A binder for the antitumor antibiotic C-1027 apoprotein of Streptomyces globisporus faces a mixed chemical problem. The site combines strands bearing small residues and a tyrosine with loops containing proline, polar groups and acids. The binder must cover the nonpolar surface without leaving polar groups stranded from both water and partners.

Target sequence: APAFSVSPASGLSDGQSVSVSVSGAAAGETYYIAQCAPVGGQDACNPATATSFTTDASGAASFSFVVRKSYTGSTPEGTPVGSVDCATAACNLGAGNSGLDLGHVALTFG

Starting design, a helical minibinder of 66 residues: MESPKEFLLKILRRVDESPDLSEEEKFRKGLFVFRIFLWVNGNSGPDAREARRLFRRRFPDRFRAA

A model of the two together, with the target as the first chain:
Amino acid sequence: APAFSVSPASGLSDGQSVSVSVSGAAAGETYYIAQCAPVGGQDACNPATATSFTTDASGAASFSFVVRKSYTGSTPEGTPVGSVDCATAACNLGAGNSGLDLGHVALTFG
Amino acid sequence: MESPKEFLLKILRRVDESPDLSEEEKFRKGLFVFRIFLWVNGNSGPDAREARRLFRRRFPDRFRAA
Repeated sequence: APAFSVSPASGLSDGQSVSVSVSGAAAGETYYIAQCAPVGGQDACNPATATSFTTDASGAASFSFVVRKSYTGSTPEGTPVGSVDCATAACNLGAGNSGLDLGHVALTFG
Repeated sequence: MESPKEFLLKILRRVDESPDLSEEEKFRKGLFVFRIFLWVNGNSGPDAREARRLFRRRFPDRFRAA
């Protein structure tokens, strides 16, 4: 199974760069990654930091991602949900592609 | 670069090949990756609008009523 990890994932500050590591995924495939949290029963993700990465010939990738303690969240339909505060919401970093989930890693601030 | 319609059709094939997932899980997992794709690659234009229409047609009871 693919490994999807984030370091550090706890003790985070707003605007901190974390290292994302992927291994054992499909080779040469593009994936999509965003910071999200459940808000009001909906998955509120941050469009401002959403990005993609492409695995190398061995199915691996490593890159930096900037996390936010708070952000303006958007519903899957694109409707703003207002400010998401990761001090109270269960924020995570989630990734996937058309093969669905690669994984999710909890993010803890403070 | 893969178009929004091509990406969406792959998602739909993948969820339809996943009988162990409930319709709710299919919707949530499919929408997650589709949303991020659109934010990263562009969420306007006729191809993106067609992709959204196809997704809504597959999961009609899950979208907010217009």

All structures and binding outcomes here are computed predictions, not measurements. Each mutant is built from and compared with the incumbent, the best design so far, and substitutions are always in the binder.

## Mutant 1

What does R35S/N41M/R64Y do?

Result: It is predicted to be neutral, and the starting design stays. Binder S35 still touches target P76 but loses arginine's hydrogen bond to its backbone, and M41 gives up the bond to target Y32. Position 64 has no lasting contact either way. Neither hydrogen bond appears essential.

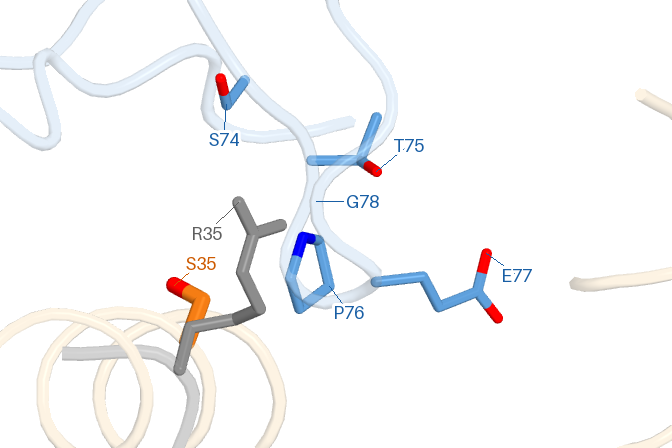
R35S near target P76 and E77, with the old side chain gray, the new one orange and target residues blue. Each close-up shows one of several predicted models, with close polar atoms joined by dashes; some don't hold up in repeat predictions, and the text doesn't count them.

## Mutant 2

How does F7L/R35I/F63K fare?

Result: Computed binding goes down sharply. Binder F7 lies against target Y32, N97 and S98, whereas leucine reaches only S98. I35 loses the bond to target P76, and K63 leaves target E77. Losing the aromatic ring may matter, but no substitution is isolated.

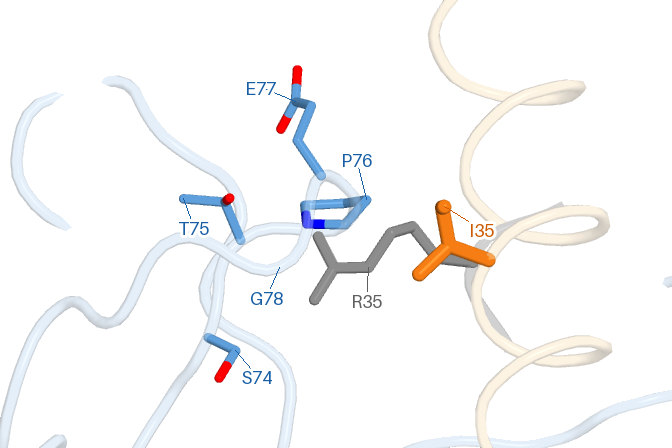
R35I beside target T75, P76 and E77.

## Mutant 3

What follows from I11V/F63W?

Result: The pair is predicted to bind slightly better and becomes the incumbent. Binder V11 keeps the contact with target S98, while W63 rests on target E77, which phenylalanine only grazes. Either substitution could supply the gain.

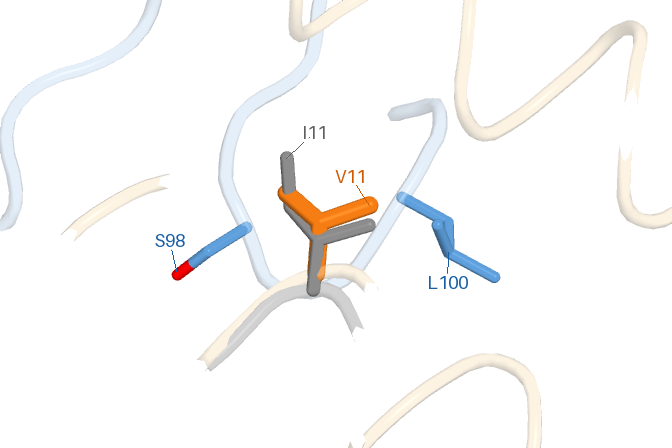
I11V with target S98 and L100.

## Mutant 4

How does V33S affect the complex?

Result: It is predicted to destabilize the complex greatly. Binder V33, in helix 2, fits against target G96, N97 and L100, but serine only brushes G96 and N97. A small polar group probably cannot replace valine's nonpolar bulk here.

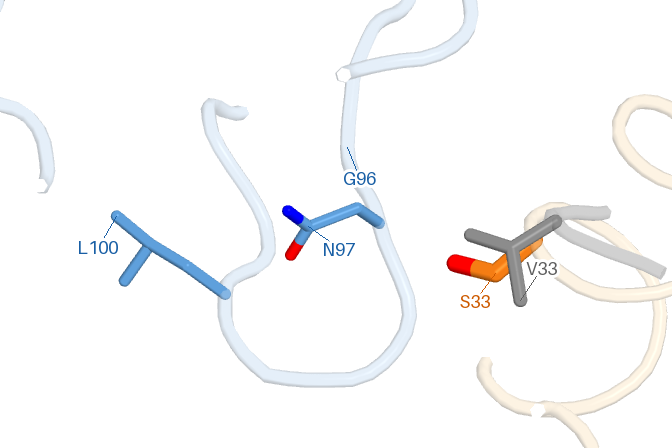
V33S with target G96, N97 and L100.

## Mutant 5

What is the effect of M1Q/I36L/A66Q?

Result: Computed binding goes up, and all three substitutions carry forward. Binder L36 keeps target Y32 and A34 and adds A95, perhaps because leucine branches farther from the backbone. Q1 has no stable contact, and Q66 grazes target Q42. Their separate contributions are unresolved.

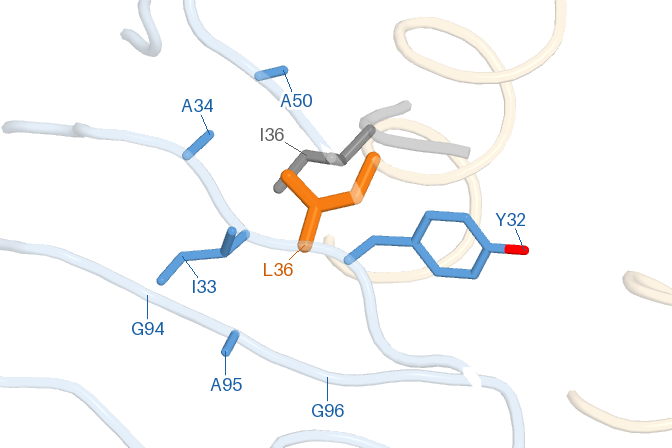
I36L among target Y32, A34 and A95.

## Mutant 6

How does K10S/V40Y compare?

Result: This is a much poorer predicted binder. Binder S10 nearly loses target S98. Y40 keeps target Y32 and T51 and gains a hydrogen bond to S52, but leaves A50, while binder W39 loses target P47. The large ring may disturb the seating of helix 2.

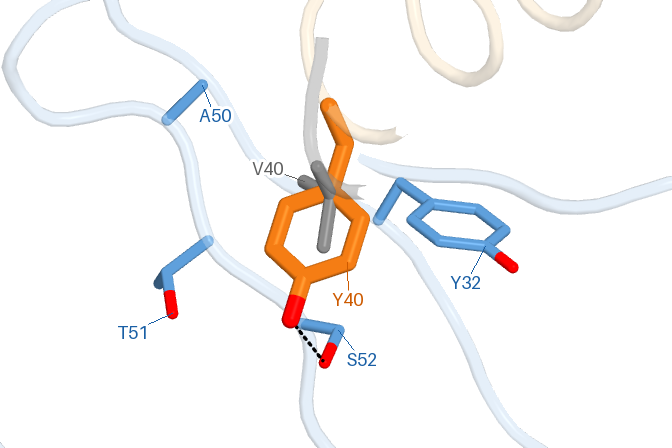
V40Y with target Y32, A50, T51 and S52.

## Mutant 7

What does K10T do?

Result: Computed binding hardly changes, so K10 stays. Threonine touches target S98 as lysine does, suggesting that this helix 1 position needs neither a long side chain nor a positive charge.

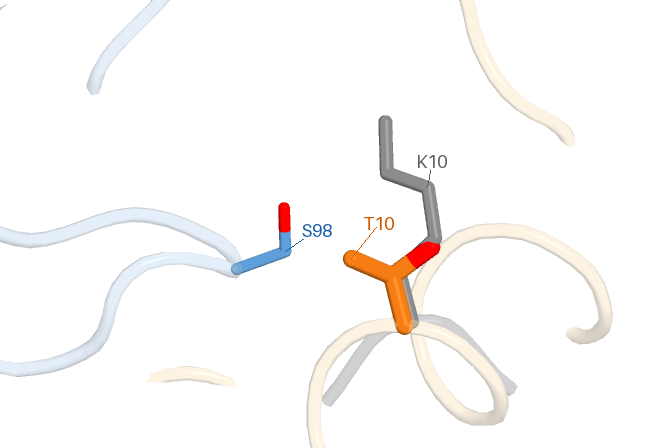
K10T beside target S98.

## Mutant 8

What happens with L31K/N43S/R52M?

Result: The set is predicted to be neutral and is not kept. Binder K31 loses leucine's contacts with target P76 and E77, while S43 meets E77 and M52 grazes it. Losses and gains along this target loop may cancel.

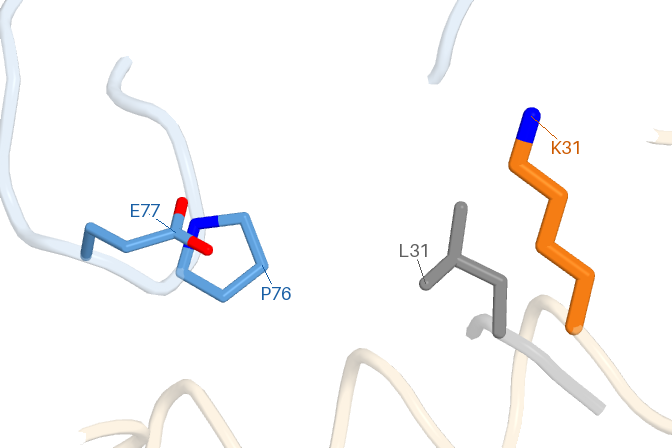
L31K with target P76 and E77.

## Mutant 9

How does W63R fare?

Result: It is predicted to be slightly beneficial and joins the incumbent. In this background binder W63, a loop residue, only skims target E77, and arginine makes no persistent contact. The contacts do not explain the gain.

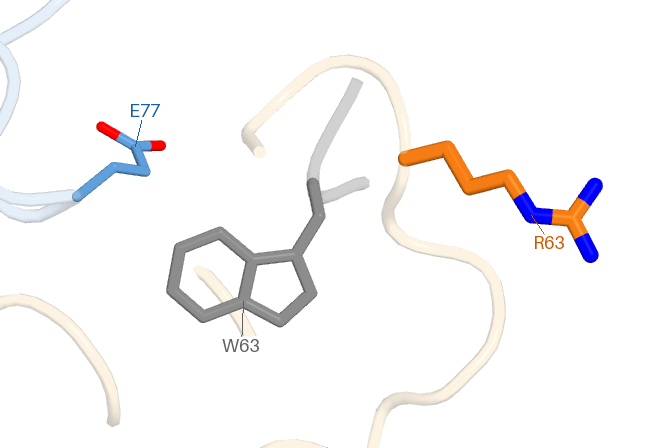
W63R with target E77.

## Mutant 10

What does the reversal L36I do?

Result: Predicted binding is about the same, and L36 stays. Isoleucine keeps target Y32 and A34 but loses A95, which binder F32 picks up. Either isomer seems to fit, so leucine alone cannot be credited with the gain in mutant 5.

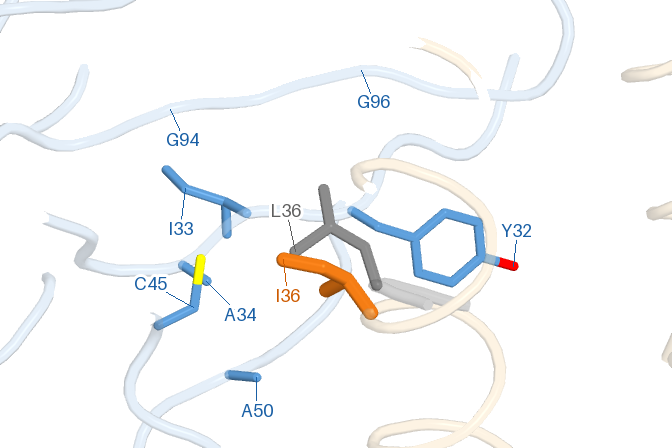
L36I among target Y32, A34 and G94.

## Mutant 11

What does R35S do alone?

Result: It is predicted to be neutral and is not adopted. Serine retains contact with target P76 without the backbone hydrogen bond. As in mutant 1, that bond looks dispensable, possibly because water can satisfy the same group.

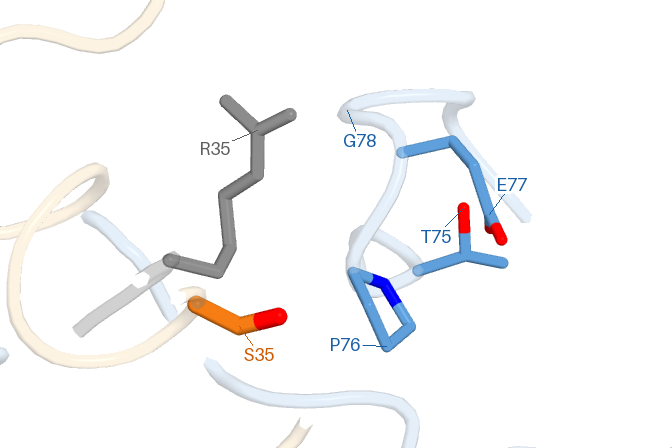
R35S beside target T75, P76 and E77.

## Mutant 12

How does F7I/V33Y/R35I affect the complex?

Result: It is predicted to be strongly deleterious. No reliable bound structure emerges, so the new contacts are unknown. In the incumbent, binder F7 and V33 both meet target N97, and R35 bonds to target P76. Tyrosine may overfill valine's space, though the other substitutions could also contribute.

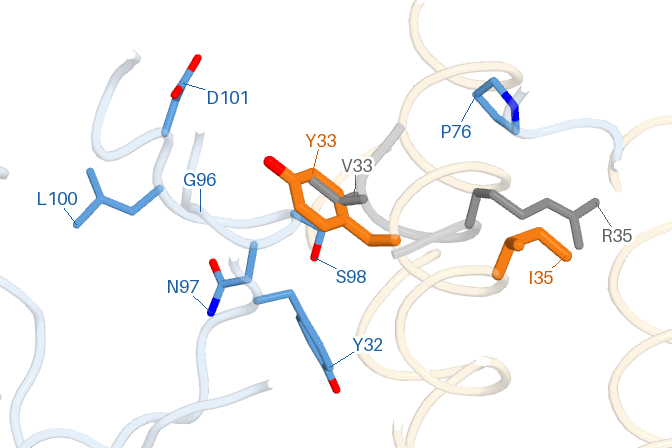
V33Y/R35I with target P76, G96, N97 and L100.

## Mutant 13

What follows from V11Q?

Result: Computed binding falls steeply. Binder V11 sits against target S98, but the mutant cannot be placed on the target with confidence. Since isoleucine and valine both serve here, polar glutamine may upset either the interface or the binder's own helix packing.

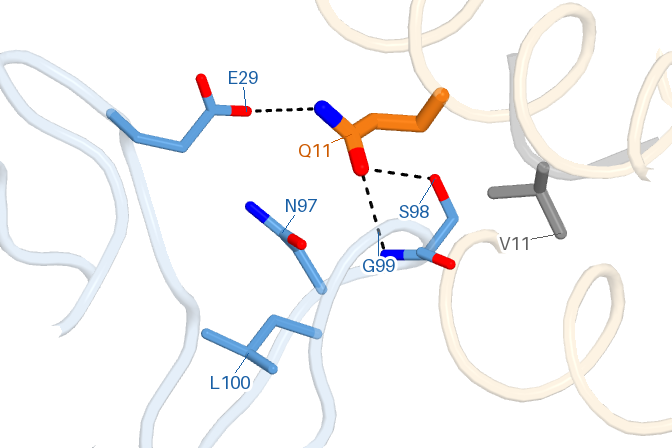
V11Q with target N97, S98 and L100.

## Mutant 14

How does W39M compare?

Result: It is predicted to bind about equally well, and W39 stays. Methionine keeps target C45 and P47, exchanging S74 and T75 for A50. A flexible nonpolar chain apparently covers this patch adequately.

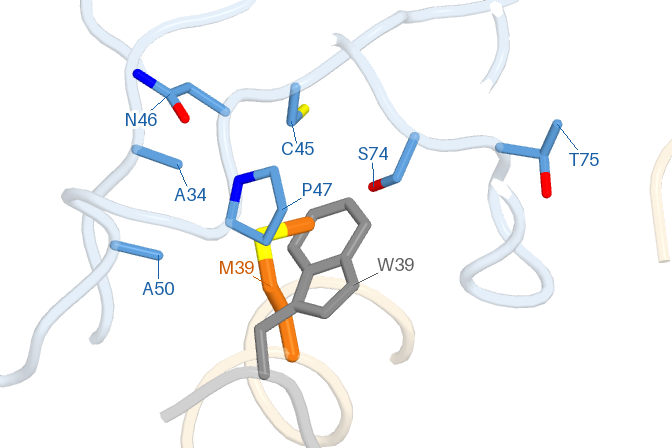
W39M among target C45, P47 and A50.

## Mutant 15

What is the effect of F37H/N43S?

Result: Computed binding stays level, leaving the incumbent in place. Binder H37 touches target Y32 as phenylalanine does, suggesting that a more polar ring is tolerated. S43 adds a hydrogen bond to the backbone of target P76, without a net predicted benefit.

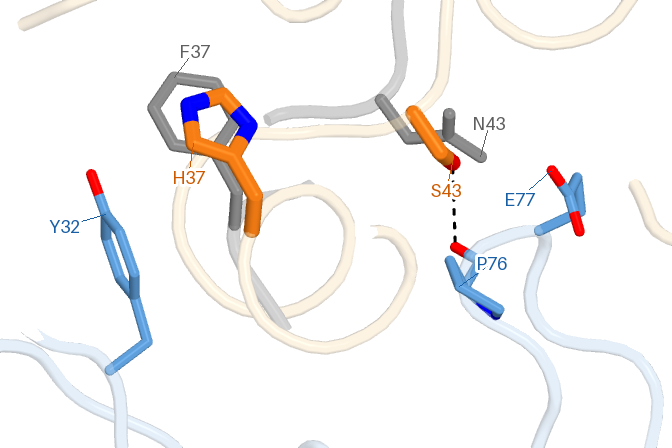
F37H/N43S with target Y32, P76 and E77.

## Mutant 16

What happens with E2D/G30A/W39M?

Result: The combination is predicted to be neutral and is set aside. Binder position 2 remains without a stable contact, and A30 loses glycine's faint touch on target L100. M39 again covers target C45, P47 and A50, consistent with mutant 14.

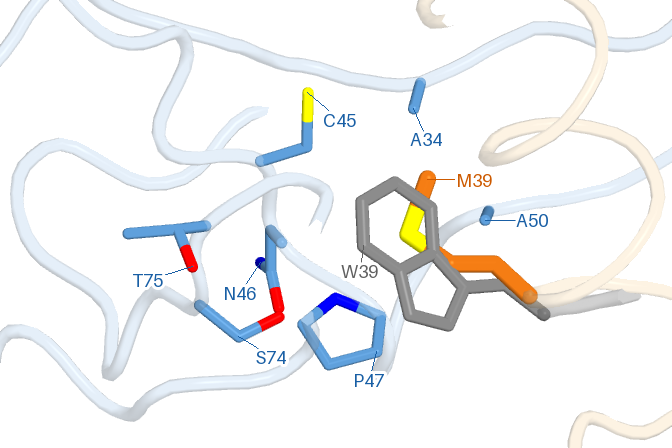
W39M with target C45, P47, A50 and S74.

## Mutant 17

How does L36I/V40F/A65S fare?

Result: It is predicted to bind far worse. Binder F40 meets target Y32, A50 and T51 just as valine does, I36 loses target A95, and S65 touches target G41. Binder F7 also leaves target Y32. With L36I neutral alone and V40Y present in another large drop, excess bulk at 40 is the likeliest cause, though it is never isolated.

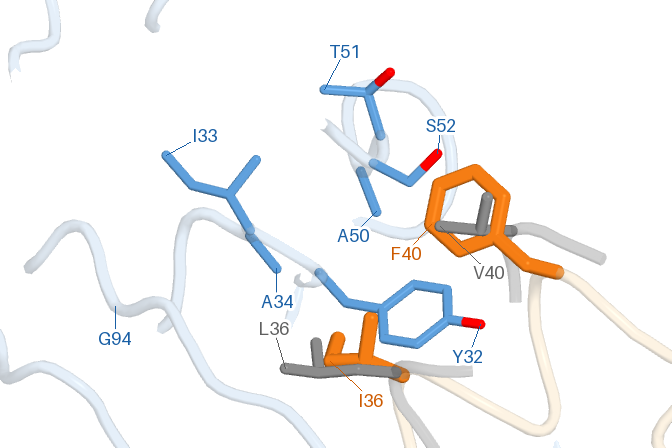
L36I/V40F among target Y32, A34, A50 and T51.

## Mutant 18

What does K29S/L31R/R35F do?

Result: It is predicted to destabilize the complex. Binder S29 replaces a salt bridge to target D101 with a hydrogen bond. R31 gains a salt bridge to target E77, and F35 lies on target P76 and E77 without the backbone bond. Binder V15 and V33 both lose target L100, so lost nonpolar packing may outweigh the new contacts.

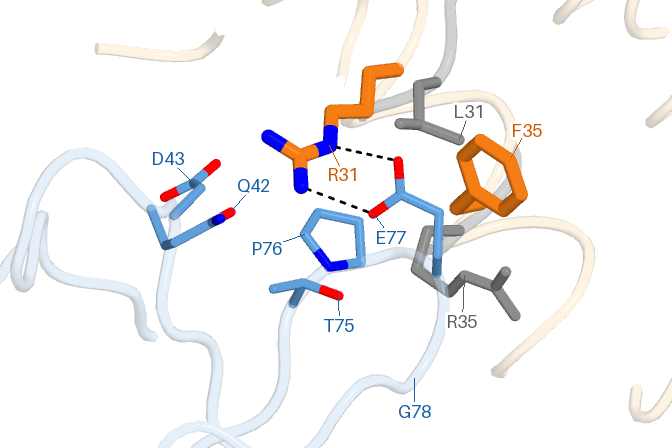
L31R/R35F near target D43, P76 and E77.

## Mutant 19

What does N43S do alone?

Result: It is predicted to stabilize the complex slightly and is kept. Where asparagine has no lasting contact, binder S43 touches target P76 and hydrogen-bonds to its backbone. Binder W39 also bonds to the backbone of target S74, and R52 pairs with target E77. Accompanying substitutions may mask this small benefit in mutants 8 and 15.

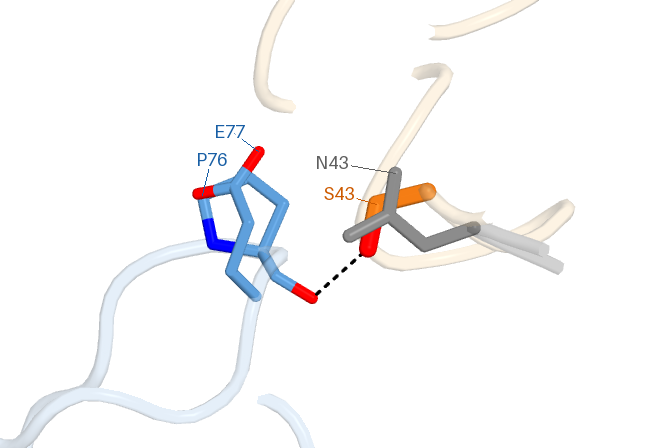
N43S beside target P76 and E77.

## The final design

Mutant 19 is the best design overall. It carries M1Q/I11V/I36L/N43S/F63R/A66Q and is predicted to bind far better than the start, with a confidently modelled interface.

Final sequence: QESPKEFLLKVLRRVDESPDLSEEEKFRKGLFVFRLFLWVNGSSGPDAREARRLFRRRFPDRRRAQ

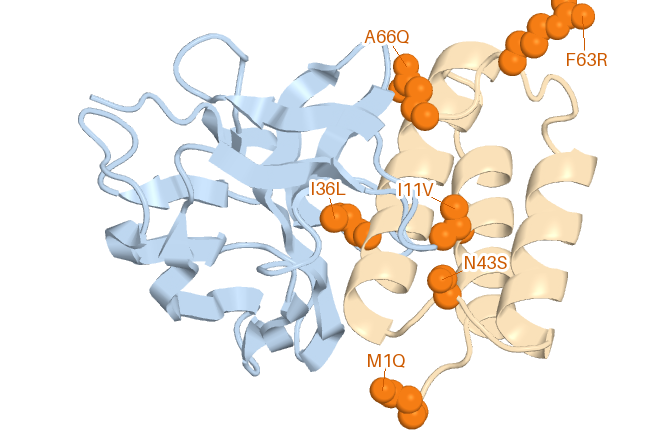
The final complex, with the target pale blue, the binder pale orange and side chains that differ from the start as orange spheres.

## What this target wants

The predictions favor a largely nonpolar face on binder helix 2. F32 lies against target G94 and H104, V33 against target G96, N97 and L100, and V40 against target Y32, A50 and T51. Compact valine is favored at both 33 and 40. There is more latitude at 36, which takes leucine or isoleucine, and at 39, which takes tryptophan or methionine.

Helix 1 covers the target loop from N97 to L100, where the favored designs keep phenylalanine at 7 and a branched nonpolar residue at 11, along with R14 and V15. They also keep K29 paired with target D101. Serine at 43 offers a small predicted gain, while the charges at 10 and 35 appear optional.

The predictions argue most clearly against serine at 33 and glutamine at 11, and, from combined substitutions only, against aromatic rings at 33 or 40 and aliphatic replacements for F7. They favor preserving close nonpolar fit over adding a hydrogen bond or salt bridge at its expense.